Designing a binder for a matrixin: a walk through the candidates

Our target is a matrixin from Catellatospora, a member of a family of zinc-dependent proteases; the chain used here may be a single domain of it. The structures we look at are computed models, and each change in binding is a computed estimate of the interface, with nothing measured in the lab.

Target sequence: MALPAFSVKPYDYNSLWQVPMDRALSAWNVTPTPVWITKSSSAKSIIVAQQYPGKTWFGLYTPHGSKPDRYFDIKLNSLEISKATTNFDKFVQYNLVHELGHALSLIDNPVTSQVSIMKYGVDFNLYYVPQQYDINDVNNYYN

Starting design, the binder we begin from: MTKTVILKNKSFNYLNDLIDYLTSSSKVKANDDGEDIEFDSSDIEILEVVSFYDGPSYILLKYKGEKYRLSEDDGFRKEEN

Backbone model:
Amino acid sequence: MALPAFSVKPYDYNSLWQVPMDRALSAWNVTPTPVWITKSSSAKSIIVAQQYPGKTWFGLYTPHGSKPDRYFDIKLNSLEISKATTNFDKFVQYNLVHELGHALSLIDNPVTSQVSIMKYGVDFNLYYVPQQYDINDVNNYYN
Amino acid sequence: MTKTVILKNKSFNYLNDLIDYLTSSSKVKANDDGEDIEFDSSDIEILEVVSFYDGPSYILLKYKGEKYRLSEDDGFRKEEN
Repeated sequence: MALPAFSVKPYDYNSLWQVPMDRALSAWNVTPTPVWITKSSSAKSIIVAQQYPGKTWFGLYTPHGSKPDRYFDIKLNSLEISKATTNFDKFVQYNLVHELGHALSLIDNPVTSQVSIMKYGVDFNLYYVPQQYDINDVNNYYN
Repeated sequence: MTKTVILKNKSFNYLNDLIDYLTSSSKVKANDDGEDIEFDSSDIEILEVVSFYDGPSYILLKYKGEKYRLSEDDGFRKEEN
């Protein structure tokens, strides 16, 4: 996104999905960053959780438009996420925190010895919110 | 059939800067299995950033009716100083 404050279109799911998805937005909003993610019916950006048969990814981020009018789609693959773990609520939260990291211009698998929710193979049972590395990275980009 | 390409002599620390390079440059230089390819950035459409839990992630882009996988591992890793 051009700015770290932006809106997404409201989503409405059962509590198994709604609760961890809302926690992912809160997890970014409580960080010591200029991030402020709200819901607005007029927003162009969407977050959707649905089945994607034959696909093996957990999340997709699709950027749209150009600065200053960027918006995005985030797609969570409910089929693959539901198969992957017994700790469902943390894995949903982790995946959305990760994809929102892309909306905040974070790139996958940063070269660091620190914990980051953008690294491959992170233990989502422990790390399902933005970490200090991710906070610093957002502040470095948008500051 | 989707071809895998890597950026030629470019890396980016931030996704927005990579997206800007792909869509707002006049020319984007990449490599397809040792062969140099040049994209006109005005014809690049970014379809998705594909994340796998264990990697590797890639960017799926469309150029003149063809799909390409742009690899993160070779051309747009964030470097540690």

Let me describe how this small binder sits. Its first helix and the loop before it lie near target residues Met1, Lys67, Arg70, Ser105, Asp137 and Tyr141. Binder Tyr14 hydrogen-bonds to Asp137, and binder Asp20 forms salt bridges with Lys67 and Arg70. The fourth strand runs beside the target's Phe58 to Pro63 stretch, where the backbones of binder Val49 and target Tyr61 hydrogen-bond to each other. Next, binder Phe52 rests on Trp57, while Tyr53 reaches a pocket lined by Phe58, Tyr94, Val122 and Phe124. The C-terminal tail follows the target loop from Ile107 to Thr112. This design is our first reference, and each candidate is compared with the reference of its moment.

1. The first candidate carries three mutations: Tyr14 to Phe, Asn16 to Asp and Ser57 to Arg. In the reference, Tyr14 hydrogen-bonds to target Asp137 and touches Tyr141, the Asn16 side chain bonds to the Met1 backbone and to Tyr141, and Ser57 bonds to Asp108. The candidate is predicted to weaken binding, so the reference stays. Asp16 gains salt bridges with Lys67 and Arg70, and Arg57 gains one with Asp108, but Phe14 has no hydroxyl and loses its hydrogen bond. That loss may outweigh the new charge pairs, though the three mutations can't be separated here.

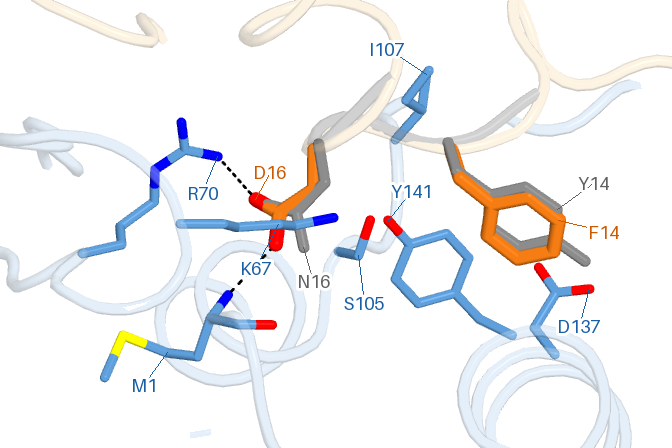
Close-up of Asn16 to Asp and Tyr14 to Phe, with the old side chains in gray, the new ones in orange and target residues including Lys67, Arg70, Asp137 and Tyr141 in blue. Each close-up shows one of several predicted models, with close polar atoms joined by dashes; the description keeps to bonds found in a majority of the models.

2. Next come Leu18 to Tyr, Glu48 to Tyr and Phe52 to His. Leu18, on the helix, only grazes target Ile107; Glu48, on the strand, lies against Leu60; Phe52 rests on Trp57. This candidate comes out behind in the prediction, and none of its mutations is kept. Tyr18 loses its slight contact, Tyr48 spreads over Leu60 and Thr62, and His52 touches Trp57 and hydrogen-bonds to Thr56. Nothing in these contacts clearly accounts for the drop.

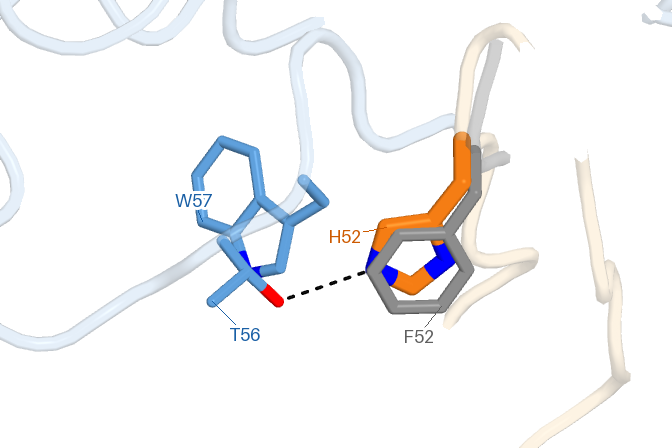
Close-up of Phe52 to His beside target residues Thr56 and Trp57.

3. A single mutation now, Phe76 to Trp, in the C-terminal tail. Phe76 packs against target Ile107. In the prediction the candidate comes out level, and the reference is unchanged. Trp76 makes the same contact with Ile107. One large aromatic has replaced another on a greasy neighbor, which plausibly explains why little changes.

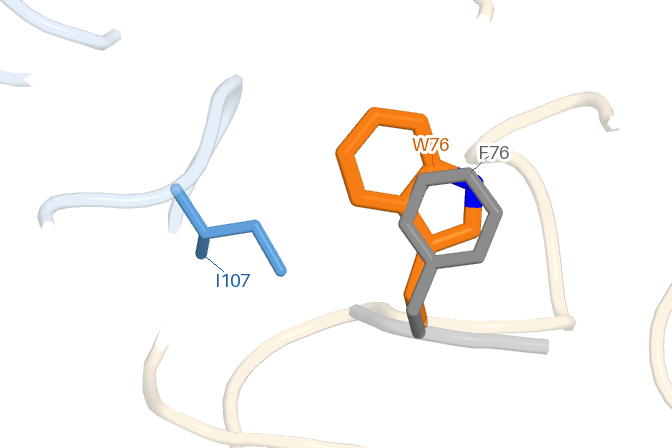
Close-up of Phe76 to Trp beside target residue Ile107.

4. This candidate combines Leu15 to Phe, Asn16 to Asp and Ile46 to Arg. Leu15 packs on target Tyr61, His102 and Ser105, Asn16 sits by Met1 and Tyr141 as before, and Ile46 covers Pro63. Predicted binding is essentially unchanged, and the reference carries on. Phe15 adds contact with Ile107, and Asp16 again pairs with Lys67 and Arg70. Against that, Arg46 finds no steady partner, and Tyr14 loses its hydrogen bond to Asp137. Gains and losses may simply cancel.

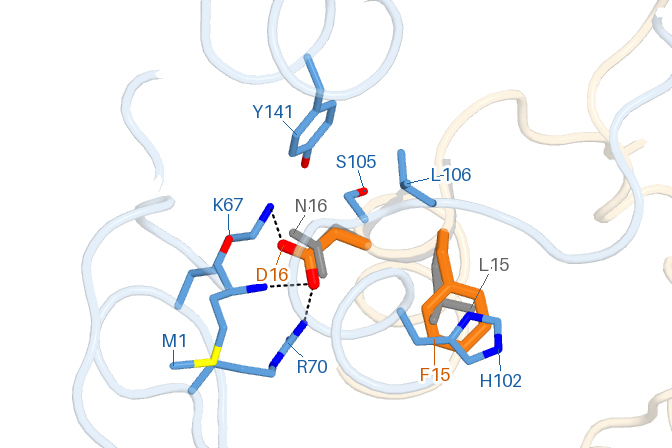
Close-up of Asn16 to Asp and Leu15 to Phe, with target residues including Lys67, Arg70, His102 and Tyr141.

5. Here we have Tyr14 to Leu, Val49 to Gly and Asp54 to Asn. Tyr14 holds Asp137 and Tyr141, Val49 pairs backbone to backbone with Tyr61 and packs on Tyr61 and His102, and Asp54 makes only slight contact with Tyr120 and Gly121. The candidate is predicted to impair binding severely, and the reference stands. The model no longer places the binder reliably, so there are no new contacts to interpret. Leu14 can't replace the tyrosine's hydrogen bond, and Gly49 has no side chain to pack, but the share of each is unknown.

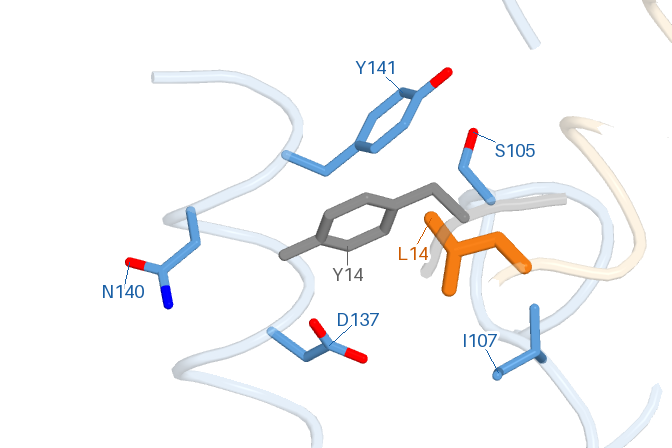
Close-up of Tyr14 to Leu, with target residues including Ser105, Asp137 and Tyr141.

6. Tyr53 to Thr comes alone. Tyr53 sits in the loop after the strand, touching target Phe58, Tyr94, Gly121, Val122 and Phe124, and its side chain also bonds to the backbone of Gly121 and Val122. Binding is predicted to weaken with this mutation, which is not carried forward. Thr53 keeps Phe58 and the backbone pairing with Gly121, and the rest goes. Losing a large aromatic surface is a possible reason, though a single variant can't settle it.

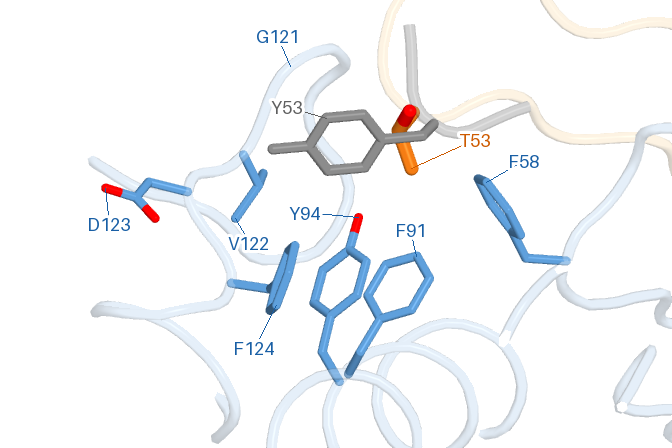
Close-up of Tyr53 to Thr, with target residues including Phe58, Tyr94, Val122 and Phe124.

7. Three mutations, all in the C-terminal half: Ser57 to Tyr, Glu72 to Ile and Glu80 to Gln. Ser57 bonds to Asp108, Glu72 sits close to that same aspartate with like charge, and Glu80 lies against Val111 and Thr112. The candidate falls far behind in the prediction, and the reference is kept. Again the binder has no dependable placement, so the contacts can't say which mutation matters.

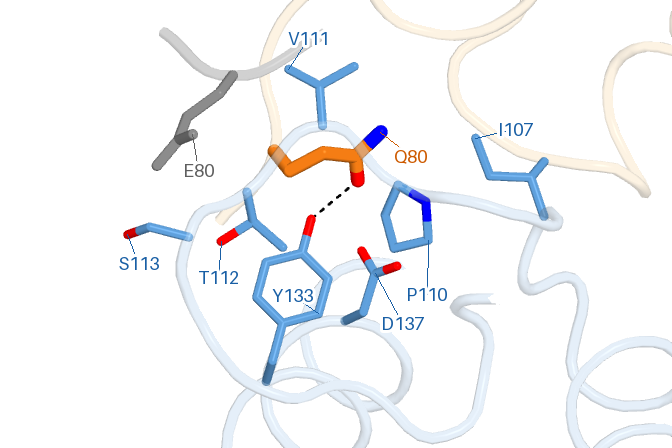
Close-up of Glu80 to Gln, with target residues including Pro110, Val111, Thr112 and Asp137.

8. We return to the loop before the helix for one mutation, Tyr14 to Asp. The tyrosine hydrogen-bonds to target Asp137 and packs on Tyr141. Predicted binding drops sharply, and Tyr14 stays in the reference. No reliable arrangement of the two proteins emerges. An acid here would face the negative charge of Asp137 and offer no aromatic surface to Tyr141, which is a likely reason.

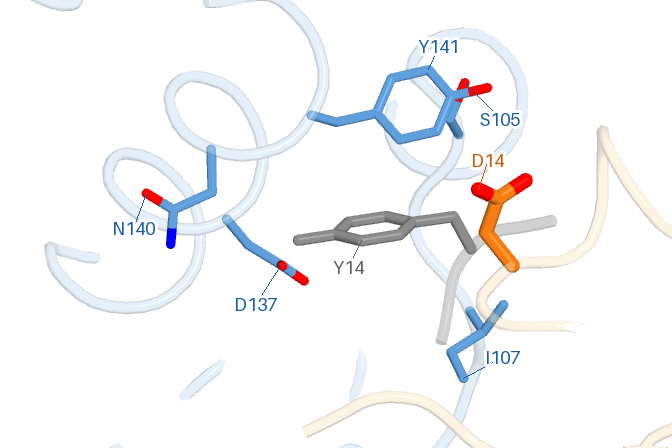
Close-up of Tyr14 to Asp, with target residues including Asp137, Asn140 and Tyr141.

9. Glu48 to Asp is also a lone mutation, and a small one: the acid stays, one carbon shorter. On the fourth strand, Glu48 lies against target Leu60. The candidate is predicted to strengthen binding and becomes the new reference, so Asp48 is carried forward. Asp48 still touches Leu60 and now hydrogen-bonds to Thr62. Nearby, binder Ser51 gains backbone pairing with Phe58 and gives up its bond to Asp108. The shorter side chain may suit this spot better.

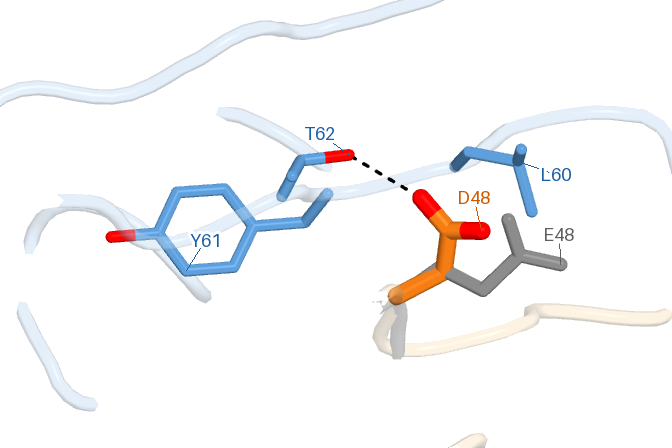
Close-up of Glu48 to Asp beside target residues Leu60, Tyr61 and Thr62.

10. On that background come Asn16 to Asp, Asp48 to Ala and Ser51 to Asp. Asn16 bonds to the Met1 backbone and to Tyr141, Asp48 touches Leu60 and bonds to Thr62, and Ser51 pairs with the backbone of Phe58 and Gly59 while bonding to Glu99. This candidate comes out ahead in the prediction, and all three mutations enter the reference. Asp16 forms salt bridges with Lys67 and Arg70. Ala48 keeps Leu60 but drops the Thr62 bond, so that bond looks dispensable here. Asp51 bonds to His102, despite having acidic Glu99 and Asp108 close by. The new charge pairs at Asp16 may help, but the gain belongs to the group.

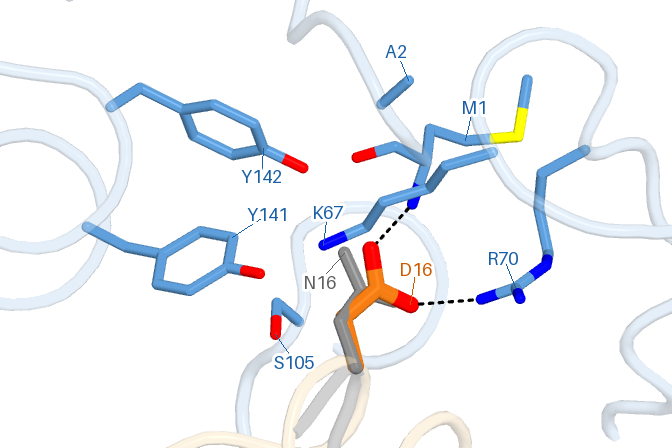
Close-up of Asn16 to Asp, with target residues including Met1, Lys67, Arg70 and Tyr141.

11. The next three are Phe12 to Tyr, Leu47 to Ala and Phe52 to Leu. Phe12 barely meets target Ile107, Leu47 offers Thr62 a hydrogen bond from its backbone, and Phe52 packs on Thr56 and Trp57. Together they are predicted to weaken binding, and the reference holds. Tyr12 behaves like Phe12, and Ala47 keeps its backbone bond. Leu52 retains Trp57 but loses Thr56. The smaller, non-aromatic side chain at 52 may contribute, but the contacts explain little.

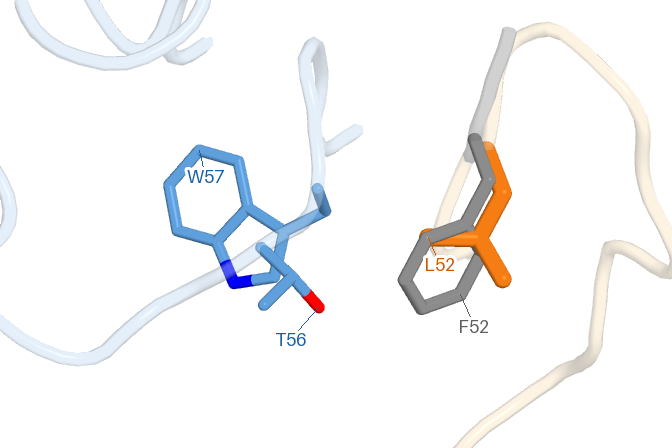
Close-up of Phe52 to Leu beside target residues Thr56 and Trp57.

12. One mutation: Asp51 to Leu. Asp51 bonds to target His102, touches Glu99 and pairs through its backbone with Phe58 and Gly59. The candidate comes out behind in the prediction, and Asp51 remains. Leu51 packs on His98, but the bond to His102 and the backbone pairing both disappear. A greasy side chain can't hydrogen-bond to the histidines and acids around it, which is a reasonable explanation.

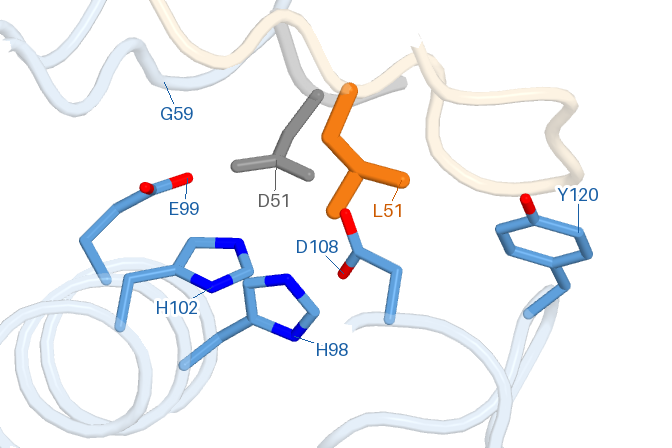
Close-up of Asp51 to Leu, with target residues including His98, Glu99, His102 and Asp108.

13. Now Phe52 to Asp, Tyr53 to Ala and Glu72 to Tyr. Phe52 covers Thr56 and Trp57, Tyr53 fills its aromatic pocket, which now includes Phe91, and Glu72 sits against Asp108. The prediction shows no real change, and the reference is retained. Asp52 bonds to Thr56 but leaves Trp57, Ala53 keeps only Phe58 and a new backbone pairing with Thr56, and Tyr72 reaches Ile107 and Asp108. Perhaps the new tail contact offsets what the loop gives up.

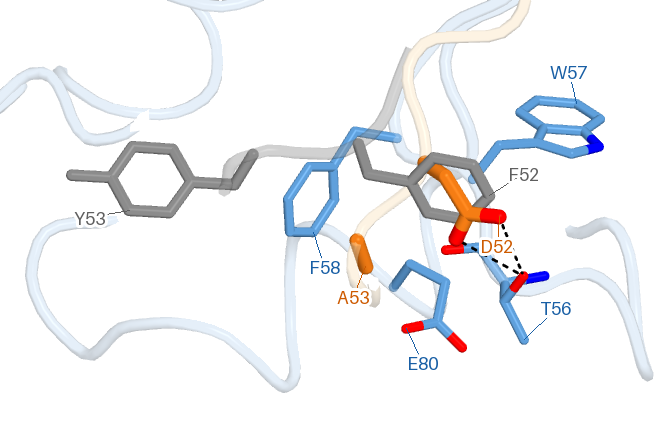
Close-up of Tyr53 to Ala and Phe52 to Asp, the old binder laid onto the new pose, with target residues Thr56, Trp57, Phe58 and Glu80.

14. Asp51 to His, Gly55 to Glu and Pro56 to Met arrive together. Asp51 makes the contacts we have just seen, Gly55 is only just within reach of target Tyr120, and Pro56 packs on that tyrosine. The candidate ranks level in the prediction, so nothing is carried forward. His51 keeps the backbone pairing, bonds to Asn95 and His98, and packs on Gly59, Tyr94 and His98. Glu55 and Met56 behave much like their predecessors. One polar side chain replacing another at 51 may explain the small effect.

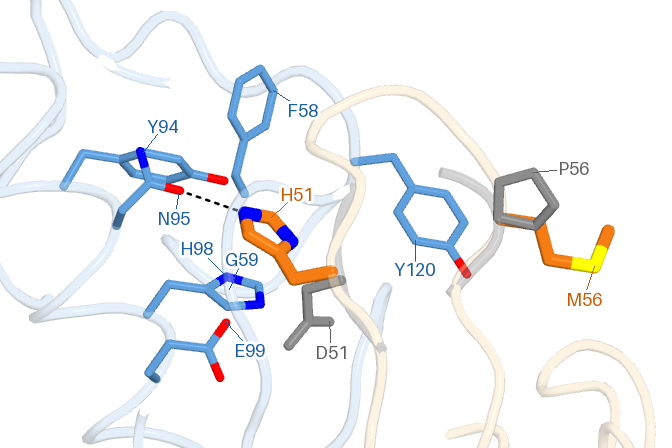
Close-up of Asp51 to His and Pro56 to Met, with target residues including Asn95, His98, Glu99 and Tyr120.

15. This candidate joins Ala48 to Met, Asp51 to Ser and Tyr53 to Val. Ala48 lies on target Leu60, Asp51 bonds to His102 and pairs with Phe58 and Gly59, and Tyr53 occupies its pocket. Binding is predicted to be greatly impaired, and the reference stays put. Met48 still covers Leu60 and Ser51 still bonds to His102, but the backbone pairing at 51 is gone, and Val53 is left with Phe58, Phe91 and Gly121. Lost strand pairing and lost aromatic contact may both count.

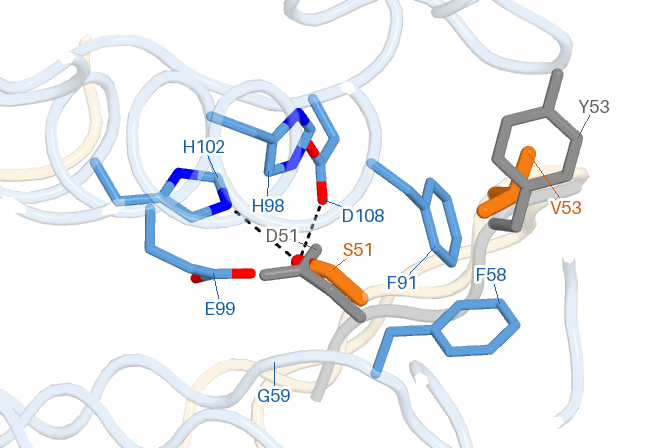
Close-up of Tyr53 to Val and Asp51 to Ser, with target residues including Phe58, Phe91, His102 and Asp108.

16. Tyr53 to Ala is now tried by itself. The tyrosine touches Phe58, Phe91, Tyr94, Gly121, Val122 and Phe124, and its side chain bonds to the backbone of Gly121 and Val122. Predicted binding holds steady, and the reference keeps its tyrosine. Ala53 retains only Phe58 and the backbone pairing with Gly121. Those are the very contacts Thr53 kept when it fell behind on the starting design, so contact loss alone doesn't explain both results.

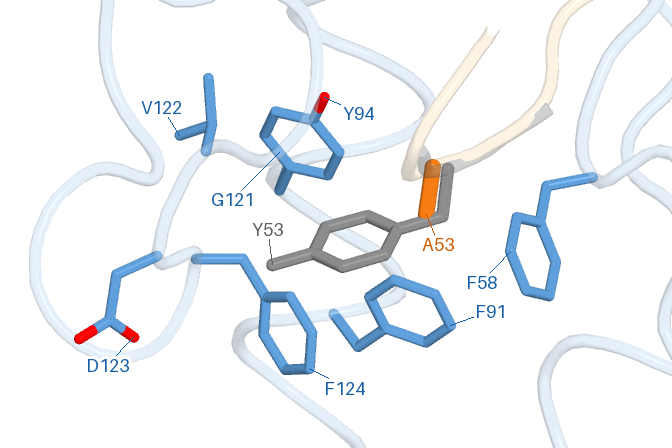
Close-up of Tyr53 to Ala, with target residues including Phe58, Phe91, Tyr94, Val122 and Phe124.

17. Three more: Leu47 to Val, Glu72 to Gln and Phe76 to Leu. Leu47 uses its backbone to bond to target Thr62, Glu72 sits against like-charged Asp108, and Phe76 packs on Ile107. The candidate comes out even in the prediction, and the reference goes on as it was. Val47 keeps the backbone bond, Gln72 grazes Asn109 and Val111, and Leu76 has no steady contact. The like charge at 72 is gone, but so are a few tail contacts, which may balance it.

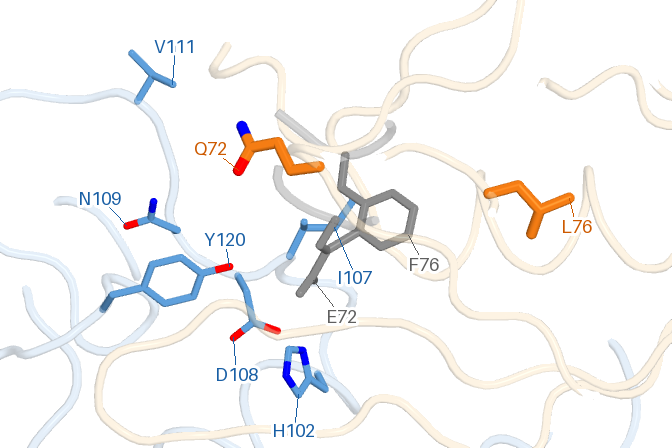
Close-up of Glu72 to Gln and Phe76 to Leu, with target residues including Ile107, Asp108, Asn109 and Val111.

18. Here the mutations are Phe12 to Trp, Tyr14 to Asn and Glu80 to Asp. Phe12 barely meets Ile107, Tyr14 holds Asp137 and Tyr141, and the Glu80 side chain bonds to Thr112 and to the backbone of Ser113. A large loss of binding is predicted, and the reference survives. The whole binder shifts, and none of the three new residues finds a steady partner. Asn14 lacks the aromatic ring that met Tyr141, a plausible contributor, but the group can't be split.

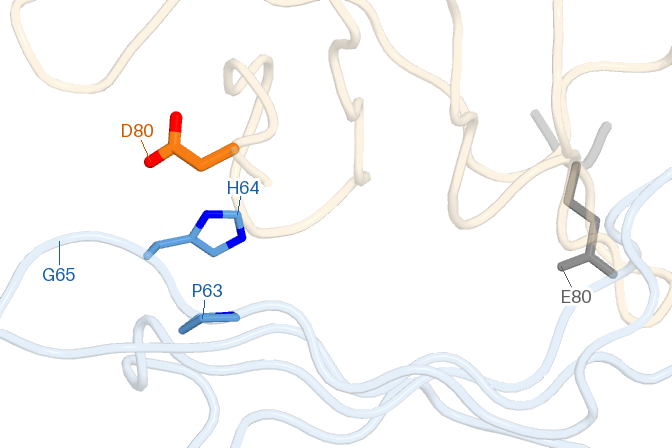
Close-up of Glu80 to Asp, the old binder laid onto the new pose, with target residues Pro63, His64 and Gly65.

19. Glu72 to Leu, Asp74 to Glu and Phe76 to Val all fall in the tail. Glu72 lies against target Asp108 with like charge, Asp74 has no steady contact, and Phe76 packs on Ile107. The candidate is predicted to improve binding, and all three mutations join the reference. Leu72 still touches Asp108, Glu74 remains without a partner, and Val76 only skims Ile107. Nearby, binder Asp73 now meets Tyr120 and Arg77 meets Pro110. Removing a negative charge beside Asp108 may help, though Gln72 and Tyr72 did the same within other groups without a predicted gain.

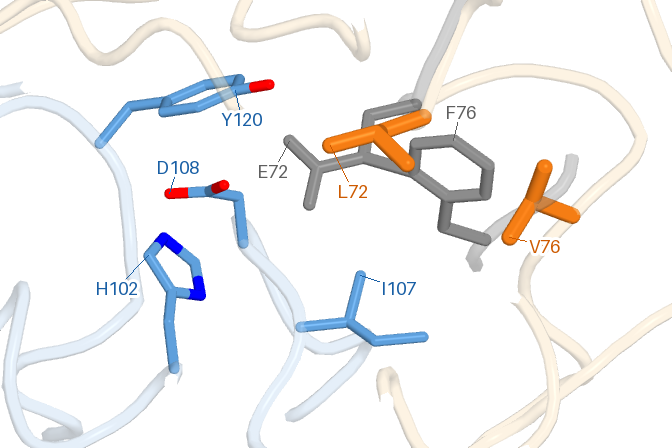
Close-up of Glu72 to Leu and Phe76 to Val, with target residues including Ile107, Asp108 and Tyr120.

That last reference is the best design overall, and it is predicted to bind far better than the starting design. It differs by Asn16 to Asp, Glu48 to Ala, Ser51 to Asp, Glu72 to Leu, Asp74 to Glu and Phe76 to Val.

Final design: MTKTVILKNKSFNYLDDLIDYLTSSSKVKANDDGEDIEFDSSDIEILAVVDFYDGPSYILLKYKGEKYRLSLDEGVRKEEN

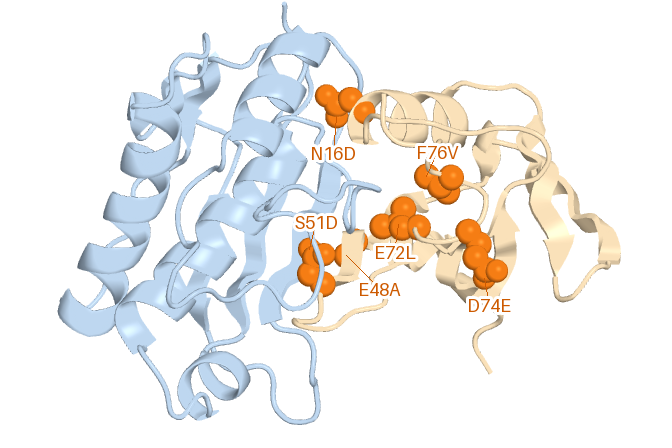
The whole final complex, with the target in pale blue, the binder in pale orange and the side chains that differ from the start as orange spheres.

So what does this target want from a binder? The clearest message comes from position 14. The predictions favor tyrosine there, touching Tyr141 and hydrogen-bonding to Asp137. Asp alone is predicted to be very costly, and Phe, Leu and Asn all appear in groups that fall behind. Further along the helix, acids suit the basic pair Lys67 and Arg70. Asp20 is there from the start, and Asp16 belongs to a group that gains, although it also appears in one that loses and one that ties.

On the strand, the predictions favor keeping the backbone pairing with Phe58 to Thr62. Position 48, over Leu60, seems to prefer something small: Asp helps on its own and Ala sits in a gaining group, while Tyr and Met appear in losing ones. Position 51, near His98, Glu99 and His102, favors a polar side chain. Asp is the choice in the final design, His ties within a group, and Leu alone falls behind. Polarity isn't enough by itself, since Ser belongs to a group that drops sharply.

Position 52 probably favors an aromatic against Trp57, but that evidence comes only from groups. Tyr53 makes many contacts, yet its value is uncertain, because Thr costs binding on the starting design and Ala changes nothing later.

In the tail, avoiding a negative charge beside Asp108 looks sensible, with Leu72 part of a gaining group. Position 76 tolerates Trp alone, and Leu or Val within groups. Positions 57 and 80 are best left as they are for now: every group that changes them falls behind, though neither has been tested alone.